# Substitutions in an antibody Fv against bacterial ribonuclease P protein

Target, the protein component of bacterial ribonuclease P: MYTFRKEERLCSRKHLDLLFKNGSSFLLYPFRVSYLFIDETADVQAQVVINVPKKRYKRAVDRNLLKRRIREAYRLNKQEKFYSQLPAGKGLLLFSIQFVGKEKYDFEFIQKKLIATFKRFQNLIQPNESHQ

Starting Fv, numbered sequentially along each chain: VH: EVQLVQSGAEVKKPGASVKVSCKASGYTSDEIVMHWVRQAPGQGLEWIGGILPVTGLKFYRRKFQGRVTMTADTSTSTVYMELSSLRSEDTAVYYCARGDDDELLAFAYWGQGTLVTVSS VL: DVQVTQSPSSLSASVGDRVTITCRSSQSNRYVIRTNIVSWYLHKPGKAPQLLIYEASKRASGVPDRFSGSGSGTDFTLTISSLQPEDFATYYCQQHLGDLYTFGQGTKVEIK

Here is the predicted structure of the unmutated complex.
Amino acid sequence: MYTFRKEERLCSRKHLDLLFKNGSSFLLYPFRVSYLFIDETADVQAQVVINVPKKRYKRAVDRNLLKRRIREAYRLNKQEKFYSQLPAGKGLLLFSIQFVGKEKYDFEFIQKKLIATFKRFQNLIQPNESHQ
Amino acid sequence: EVQLVQSGAEVKKPGASVKVSCKASGYTSDEIVMHWVRQAPGQGLEWIGGILPVTGLKFYRRKFQGRVTMTADTSTSTVYMELSSLRSEDTAVYYCARGDDDELLAFAYWGQGTLVTVSS
Amino acid sequence: DVQVTQSPSSLSASVGDRVTITCRSSQSNRYVIRTNIVSWYLHKPGKAPQLLIYEASKRASGVPDRFSGSGSGTDFTLTISSLQPEDFATYYCQQHLGDLYTFGQGTKVEIK
Repeated sequence: MYTFRKEERLCSRKHLDLLFKNGSSFLLYPFRVSYLFIDETADVQAQVVINVPKKRYKRAVDRNLLKRRIREAYRLNKQEKFYSQLPAGKGLLLFSIQFVGKEKYDFEFIQKKLIATFKRFQNLIQPNESHQ
Repeated sequence: EVQLVQSGAEVKKPGASVKVSCKASGYTSDEIVMHWVRQAPGQGLEWIGGILPVTGLKFYRRKFQGRVTMTADTSTSTVYMELSSLRSEDTAVYYCARGDDDELLAFAYWGQGTLVTVSS
Repeated sequence: DVQVTQSPSSLSASVGDRVTITCRSSQSNRYVIRTNIVSWYLHKPGKAPQLLIYEASKRASGVPDRFSGSGSGTDFTLTISSLQPEDFATYYCQQHLGDLYTFGQGTKVEIK
């Protein structure tokens, strides 16, 4: 039911370069999100990378703890709160989640903020609805 | 409602520095980026950069990298923008601006502007 | 960096006219599908800019129905359906890509 397959992970150098050269971004504390739709056929709707920068979290155990909490929140919520609402025919979504929080927030806080981040993203990518 | 109040007008010589302040009041949040935008006489709006007050994370347009420094004092809800090595081209009105909770990528709130004049 | 070009740079119009302003970005990559991160601002001399439209088509709080935004890809428009006396101003589009914000050069709407 709640999976996180290798194909859902953003690790291609080509795709990372495309994302960071051409992508859009937004900040909803504690996350800084970068995203890009590319015109490619793939077995998955999106590829995600989760990053916790060394500059703020010097200890690997702290970075791994935060990554694990974010991955788990992603795994539990991606289908219902994210993938199900992605536009058809827009190609492959490249999605980067960078943790910029000043504290090691618990799972409940991280999950709540990640769900809010998905909702913000869906609002940004909705088709224009103004009558012309 | 959010109000952004900026420091007063400044006159500087080339090569000097200027530091402009922007104090937020009303419903404020240290978790929303504060942006800086300028308009030189006869020119359009130009985004300079922004700062996330809660962490001090900064975003600068490359043109200003090395000359601009943004800081925040969360205890007073005030952000600062310092521009060094001033030139006559830096004469402009400088605005602080930020988004709303629901409109983070658009600038819903603006300061009144601060005129900085660089005279040779 | 992305370049953002508005068209026209200025126009003359009368009260009641329909006004259309366009905003185009320089980004044209075959791999990239455009998204709706475009905002529109009104700016009058001596006043701070005012947000009109965000996310390409959503009106900011208190903005009259005569203002509308549309577009996709690299091309976006602001339409004023019936120009009012208070609408004579300079209009700016703004695009957000990466961590950067880029304003168009502006469109001055003047009374005929």

All structures and binding effects were computed rather than measured.

## Mutant 1

The VH T55I, VL Y31F and VL S57T mutant was predicted to bind about as strongly as its parent, the starting Fv. VH Ile55 kept the backbone hydrogen bond to target Arg56 and reached Val100 and Lys102, while VH Leu57 lost Val100. VL Phe31 gave up packing against target Leu18, and VL Thr57 left target Asn128, only grazing His131. Gains and losses may have cancelled, and the parent was kept.

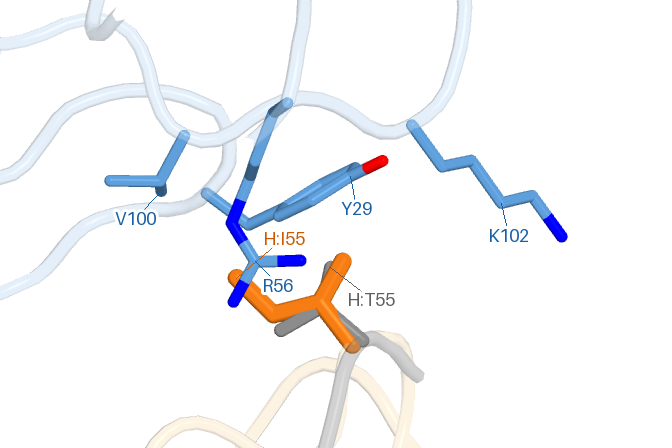
VH T55I, with the old side chain gray, the new one orange, and target Tyr29, Arg56, Val100 and Lys102 blue. These views use one predicted model apiece and draw its polar contacts as dashes; the text counts only contacts that most of the models share.

## Mutant 2

Combining VH L104G, VL Y31E and VL H96Q gave lower predicted affinity than the parent, which was retained. VH Gly104 lost the leucine's contact with target Leu28. VL Glu31 lost both the packing against target Leu18 and the backbone pairing with Asp39, and neighboring VL Val32 left target Asn22. VL Gln96 still hydrogen-bonded to target Ser25. The loss could not be assigned to one substitution.

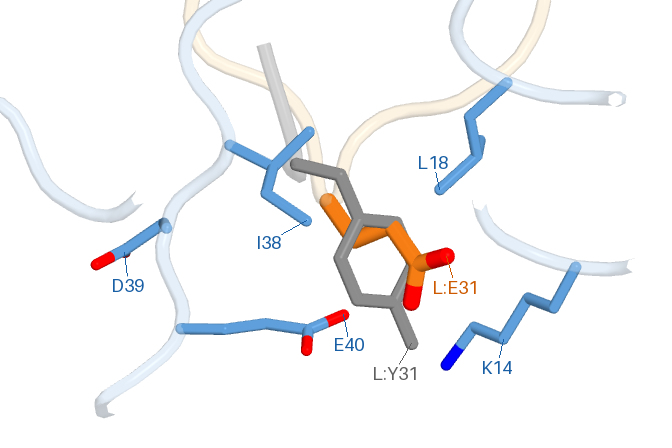
VL Y31E with target Lys14, Leu18, Asp39 and Glu40.

## Mutant 3

With VH L104G alone, the Fv was predicted to engage the target better, and it became the parent. This CDR-H3 leucine had rested against target Leu28, whereas glycine only brushed Arg120, so the contacts did not explain the gain. The result suggested that mutant 2 had suffered from one or both of its VL substitutions.

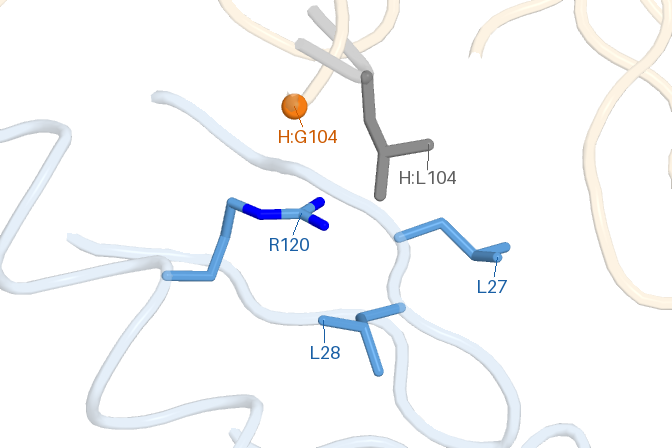
VH L104G with target Leu27, Leu28 and Arg120.

## Mutant 4

Together, VH V54W, VL N29H and VL L97H were strongly detrimental to predicted binding and were dropped. In the parent, VH Val54 lay against target Tyr29 and Lys102, VL Leu97 met target Ser24, and VL Asn29 grazed target Asn22. The mutant could not be placed reliably on the target. Tryptophan may have been too bulky, but either histidine could also have contributed.

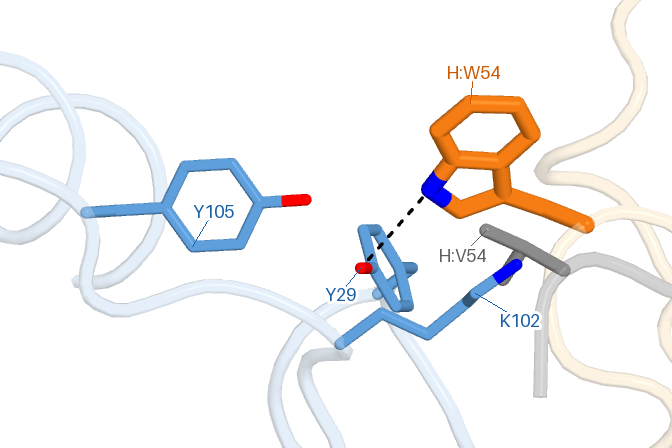
VH V54W with target Tyr29, Lys102 and Tyr105.

## Mutant 5

The VH D101Y mutant was the weaker predicted binder, so the parent stayed. In CDR-H3, tyrosine traded the aspartate's backbone hydrogen bond to target Arg120 for packing against Leu28. VH Gly104 picked up a backbone bond to that arginine, but VH Leu105 lost target Phe26. The large ring may have shifted the loop at the expense of this hydrophobic contact.

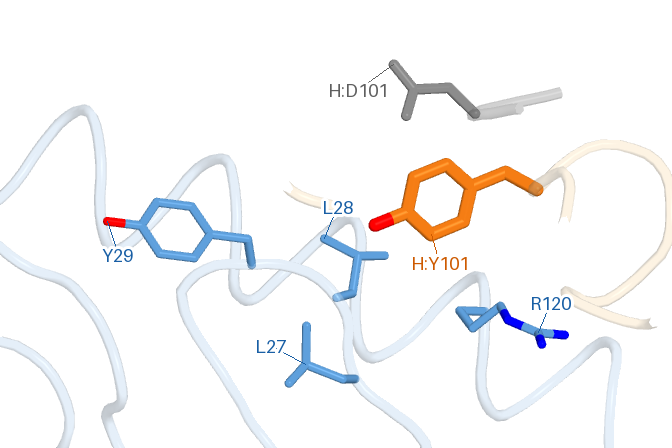
VH D101Y with target Leu27, Leu28, Tyr29 and Arg120.

## Mutant 6

For VH V54Y, VH F59E and VL I37M, computed affinity was far below the parent's, and none was kept. The original residues had all packed against the target: VH Val54 on Tyr29 and Lys102, VH Phe59 on Arg32, and VL Ile37 on Leu124. No dependable bound structure emerged. An aromatic at VH 54 was again a suspect, as was the loss of the ring at VH 59.

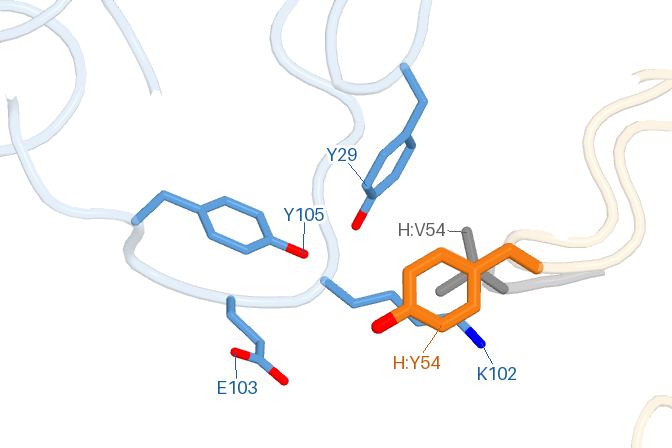
VH V54Y with target Tyr29, Lys102, Glu103 and Tyr105.

## Mutant 7

With VL Y31R in place, modelled binding improved, and this mutant became the parent. The CDR-L1 arginine preserved the backbone pairing with target Asp39 and exchanged packing against Leu18 for a salt bridge to Glu40. A positive charge probably suited this acidic stretch, consistent with the poorer result when glutamate stood here in mutant 2.

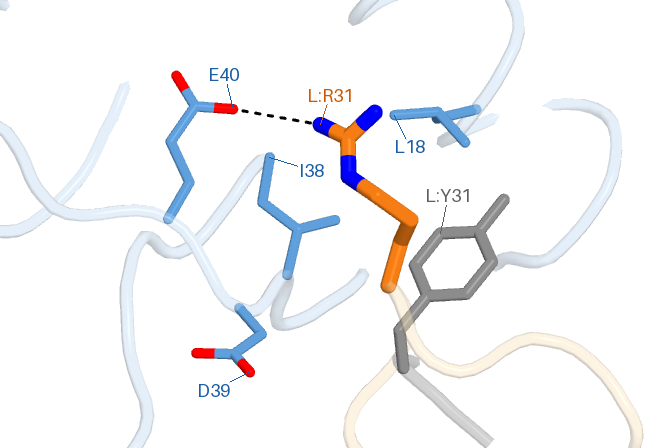
VL Y31R with target Leu18, Ile38, Asp39 and Glu40.

## Mutant 8

The combination of VH F59Q, VL H96Y and VL D99S was highly detrimental to predicted binding and was discarded. In the parent, VH Phe59 packed against target Arg32 while VL Asp99 formed a salt bridge with it. VL His96 and VL Asp99 both hydrogen-bonded to target Ser25. Disturbing these contacts at once may have undone the grip on the target's strands, but the mutant's placement was too uncertain to tell.

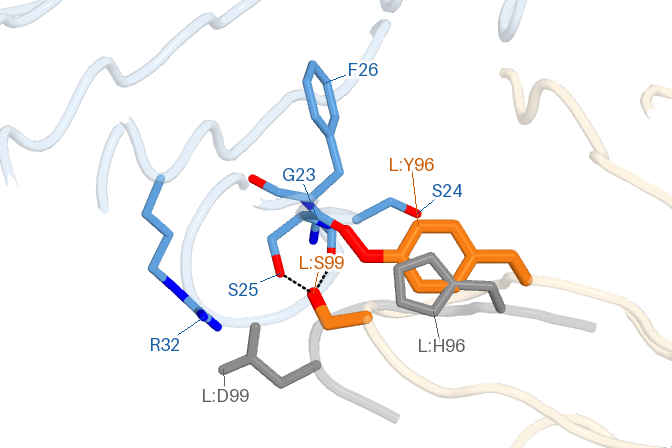
VL D99S and VL H96Y with target Ser24, Ser25, Phe26 and Arg32.

## Mutant 9

The mutant carrying VL Y54F, E55D and D99F was predicted to bind more weakly, leaving the parent in place. VL Phe99 lay across target Ser25, Phe26, Leu27 and Arg32 but lacked the aspartate's hydrogen bond and salt bridge, and VL Gly98 lost a bond to target Ser25. The shorter VL Asp55 scarcely reached target Leu124, while framework position VL 54 made no stable contact either way. The added packing apparently did not repay these losses.

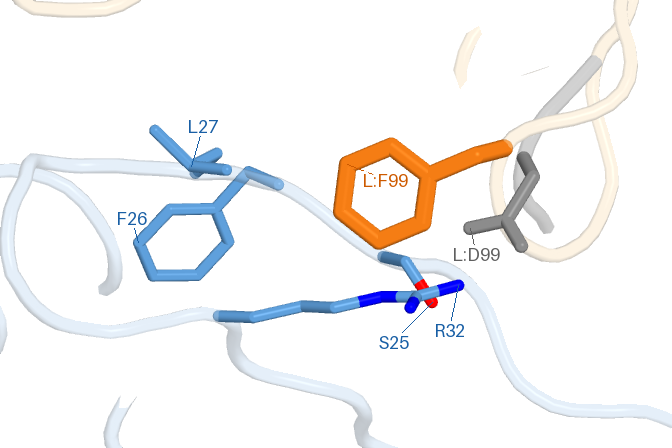
VL D99F with target Ser25, Phe26, Leu27 and Arg32.

## Mutant 10

VH T55I on its own gave lower predicted affinity than the parent and was not kept. Isoleucine packed against target Arg56, Val100 and Lys102, but the backbone hydrogen bond to Arg56 disappeared. That bond had survived the same substitution in the neutral mutant 1, suggesting that it mattered more than extra hydrophobic contact.

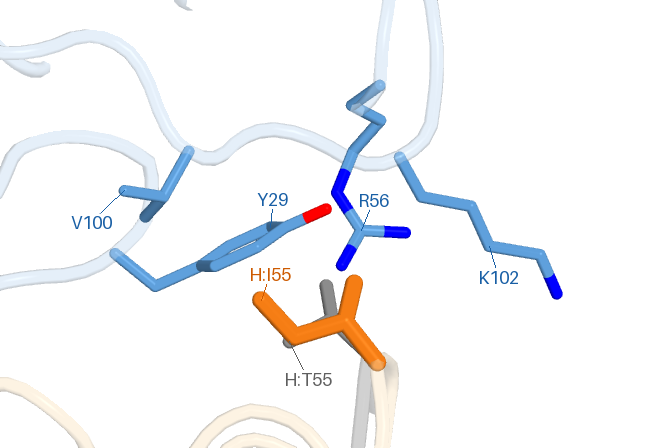
VH T55I with target Tyr29, Arg56, Val100 and Lys102.

## Mutant 11

With VH V54I, VL H96N and VL G98M, the Fv was predicted to engage the target better, and all three entered the parent. VH Ile54 stayed against target Tyr29. In CDR-L3, VL Met98 kept the backbone pairing with target Gly23 and added packing against Phe20, Asn22 and Gly23, although both VL positions lost their hydrogen bonds to target Ser25. No single substitution could be credited.

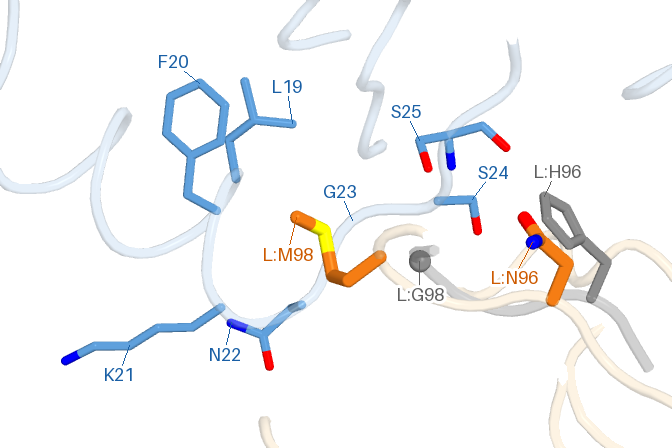
VL G98M and VL H96N with the target segment from Leu19 to Ser25.

## Mutant 12

VH T55D was severely detrimental to computed binding and was rejected. Aspartate formed a salt bridge with target Arg56 but lost the backbone hydrogen bond to it and the packing against Lys102. Elsewhere, VH Glu31 gained a salt bridge to target Lys113, and VL Met98 lost its backbone pairing with target Gly23. As in mutant 10, threonine seemed to support a backbone arrangement worth more than the new side-chain contacts.

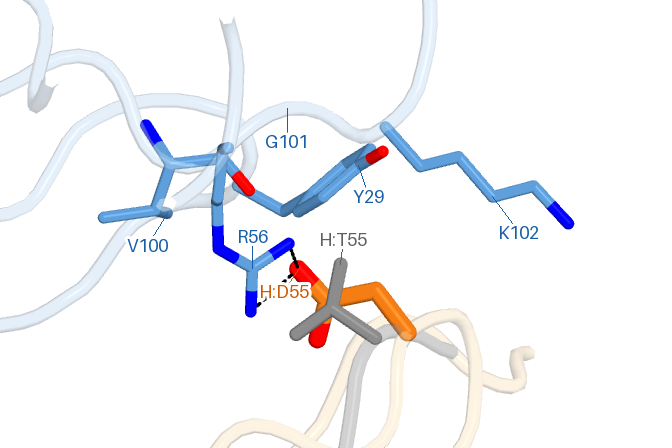
VH T55D with target Tyr29, Arg56, Val100 and Lys102.

## Mutant 13

The VH I54Y, VH L57S and VL V32I mutant was by far the weaker predicted binder, and the parent stood. VH Ile54 had contacted target Tyr29, VH Leu57 target Val100, and VL Val32 target Asn22 and Leu36. No trustworthy complex was obtained, as in the earlier mutants with an aromatic at VH 54. The recurrence suggested limited room there, although other substitutions were present each time.

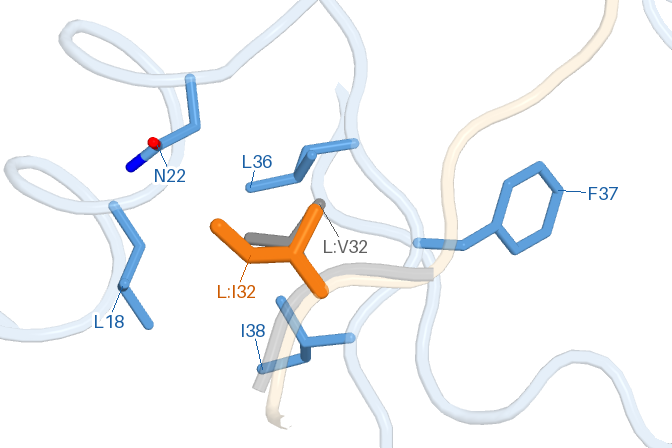
VL V32I with target Leu18, Asn22, Leu36 and Phe37.

## Mutant 14

For VL M98N, predicted affinity was similar to the parent's, and methionine was retained. Asparagine kept the backbone pairing with target Gly23 and the contact with Asn22, lost packing against Phe20 and Gly23, and hydrogen-bonded to the Lys21 backbone. A polar contact could apparently stand in for some of the packing here.

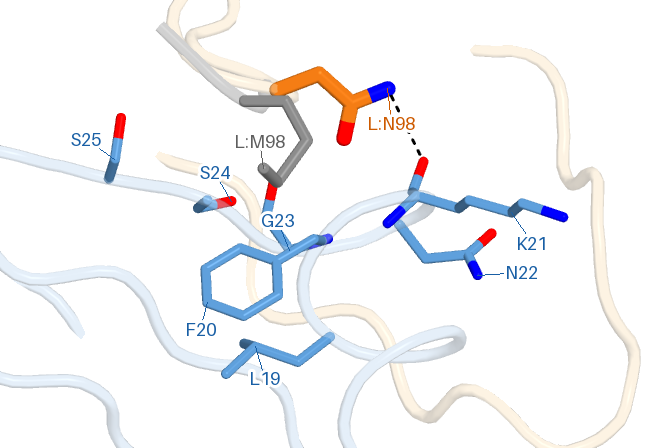
VL M98N with target Phe20, Lys21, Asn22 and Gly23.

## Mutant 15

With VH L52I in place, modelled binding was far worse than the parent's, so leucine stayed. This CDR-H2 leucine had touched both target Leu27 and Tyr29, whereas isoleucine reached only Leu27. The two side chains are the same size, so branching closer to the backbone probably spoiled the fit.

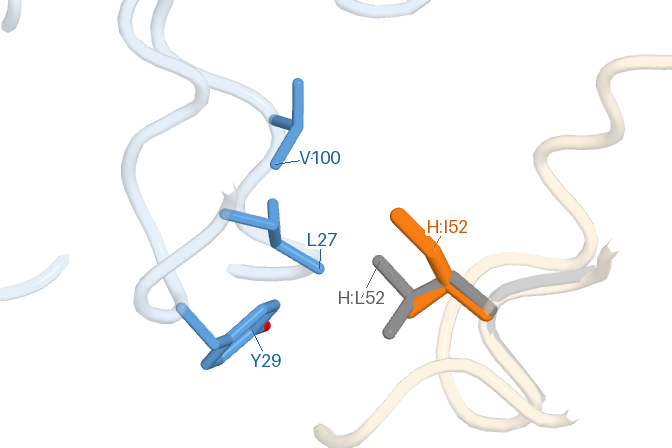
VH L52I with target Leu27, Tyr29 and Val100.

## Mutant 16

Together, VH L105D, VL R31Y and VL T35V were neutral for predicted binding and were not carried forward. VH Asp105 still contacted target Phe26 and added a salt bridge to Arg120. VL Tyr31 kept the backbone pairing with target Asp39 but lost the Glu40 salt bridge, while removing a positive charge from beside target Lys14. Packing at VL 35 moved from target Phe37 to Ile125. One salt bridge may have compensated for the other.

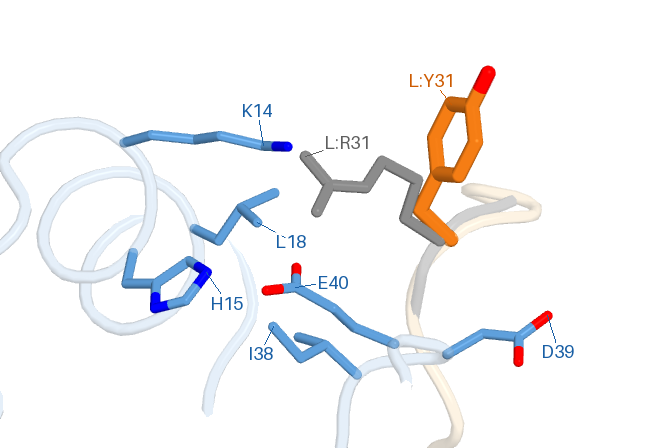
VL R31Y with target Lys14, Leu18, Asp39 and Glu40.

## Final design

Mutant 11 was the best design overall, with a confidently modelled interface and far better predicted binding than the start. It carried VH V54I and L104G, and VL Y31R, H96N and G98M.

Final sequence: VH: EVQLVQSGAEVKKPGASVKVSCKASGYTSDEIVMHWVRQAPGQGLEWIGGILPITGLKFYRRKFQGRVTMTADTSTSTVYMELSSLRSEDTAVYYCARGDDDEGLAFAYWGQGTLVTVSS VL: DVQVTQSPSSLSASVGDRVTITCRSSQSNRRVIRTNIVSWYLHKPGKAPQLLIYEASKRASGVPDRFSGSGSGTDFTLTISSLQPEDFATYYCQQNLMDLYTFGQGTKVEIK

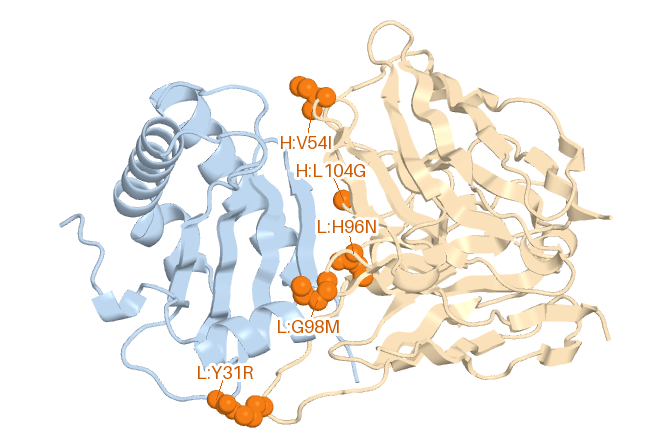
The final complex, with the target pale blue, the Fv pale orange and side chains that differ from the start as orange spheres.

## What the predictions favored

In CDR-H2, the predictions favored precisely shaped aliphatic side chains around target Leu27 and Tyr29: leucine at VH 52 and valine or isoleucine at VH 54. Threonine was preferred at VH 55, where the backbone bonded to target Arg56. CDR-H3 did best with aspartate at VH 101, beside target Arg120, and glycine at VH 104.

The favored VL loops paired backbone to backbone with the target, through VL 31 at Asp39, VL 33 at Phe37 and VL 98 at Gly23. Arginine at VL 31 complemented target Glu40, and VL Asp99 held target Ser25 and Arg32, with VH Phe59 against the same arginine. VL 98 accepted either methionine or asparagine.

The predictions disfavored isoleucine at VH 52, isoleucine or aspartate at VH 55, and tyrosine at VH 101. Combined substitutions argued, less certainly, against aromatics at VH 54, glutamate at VL 31, and replacing VH Phe59 or VL Asp99. New packing or a new salt bridge often failed to improve predicted binding when it displaced existing contacts.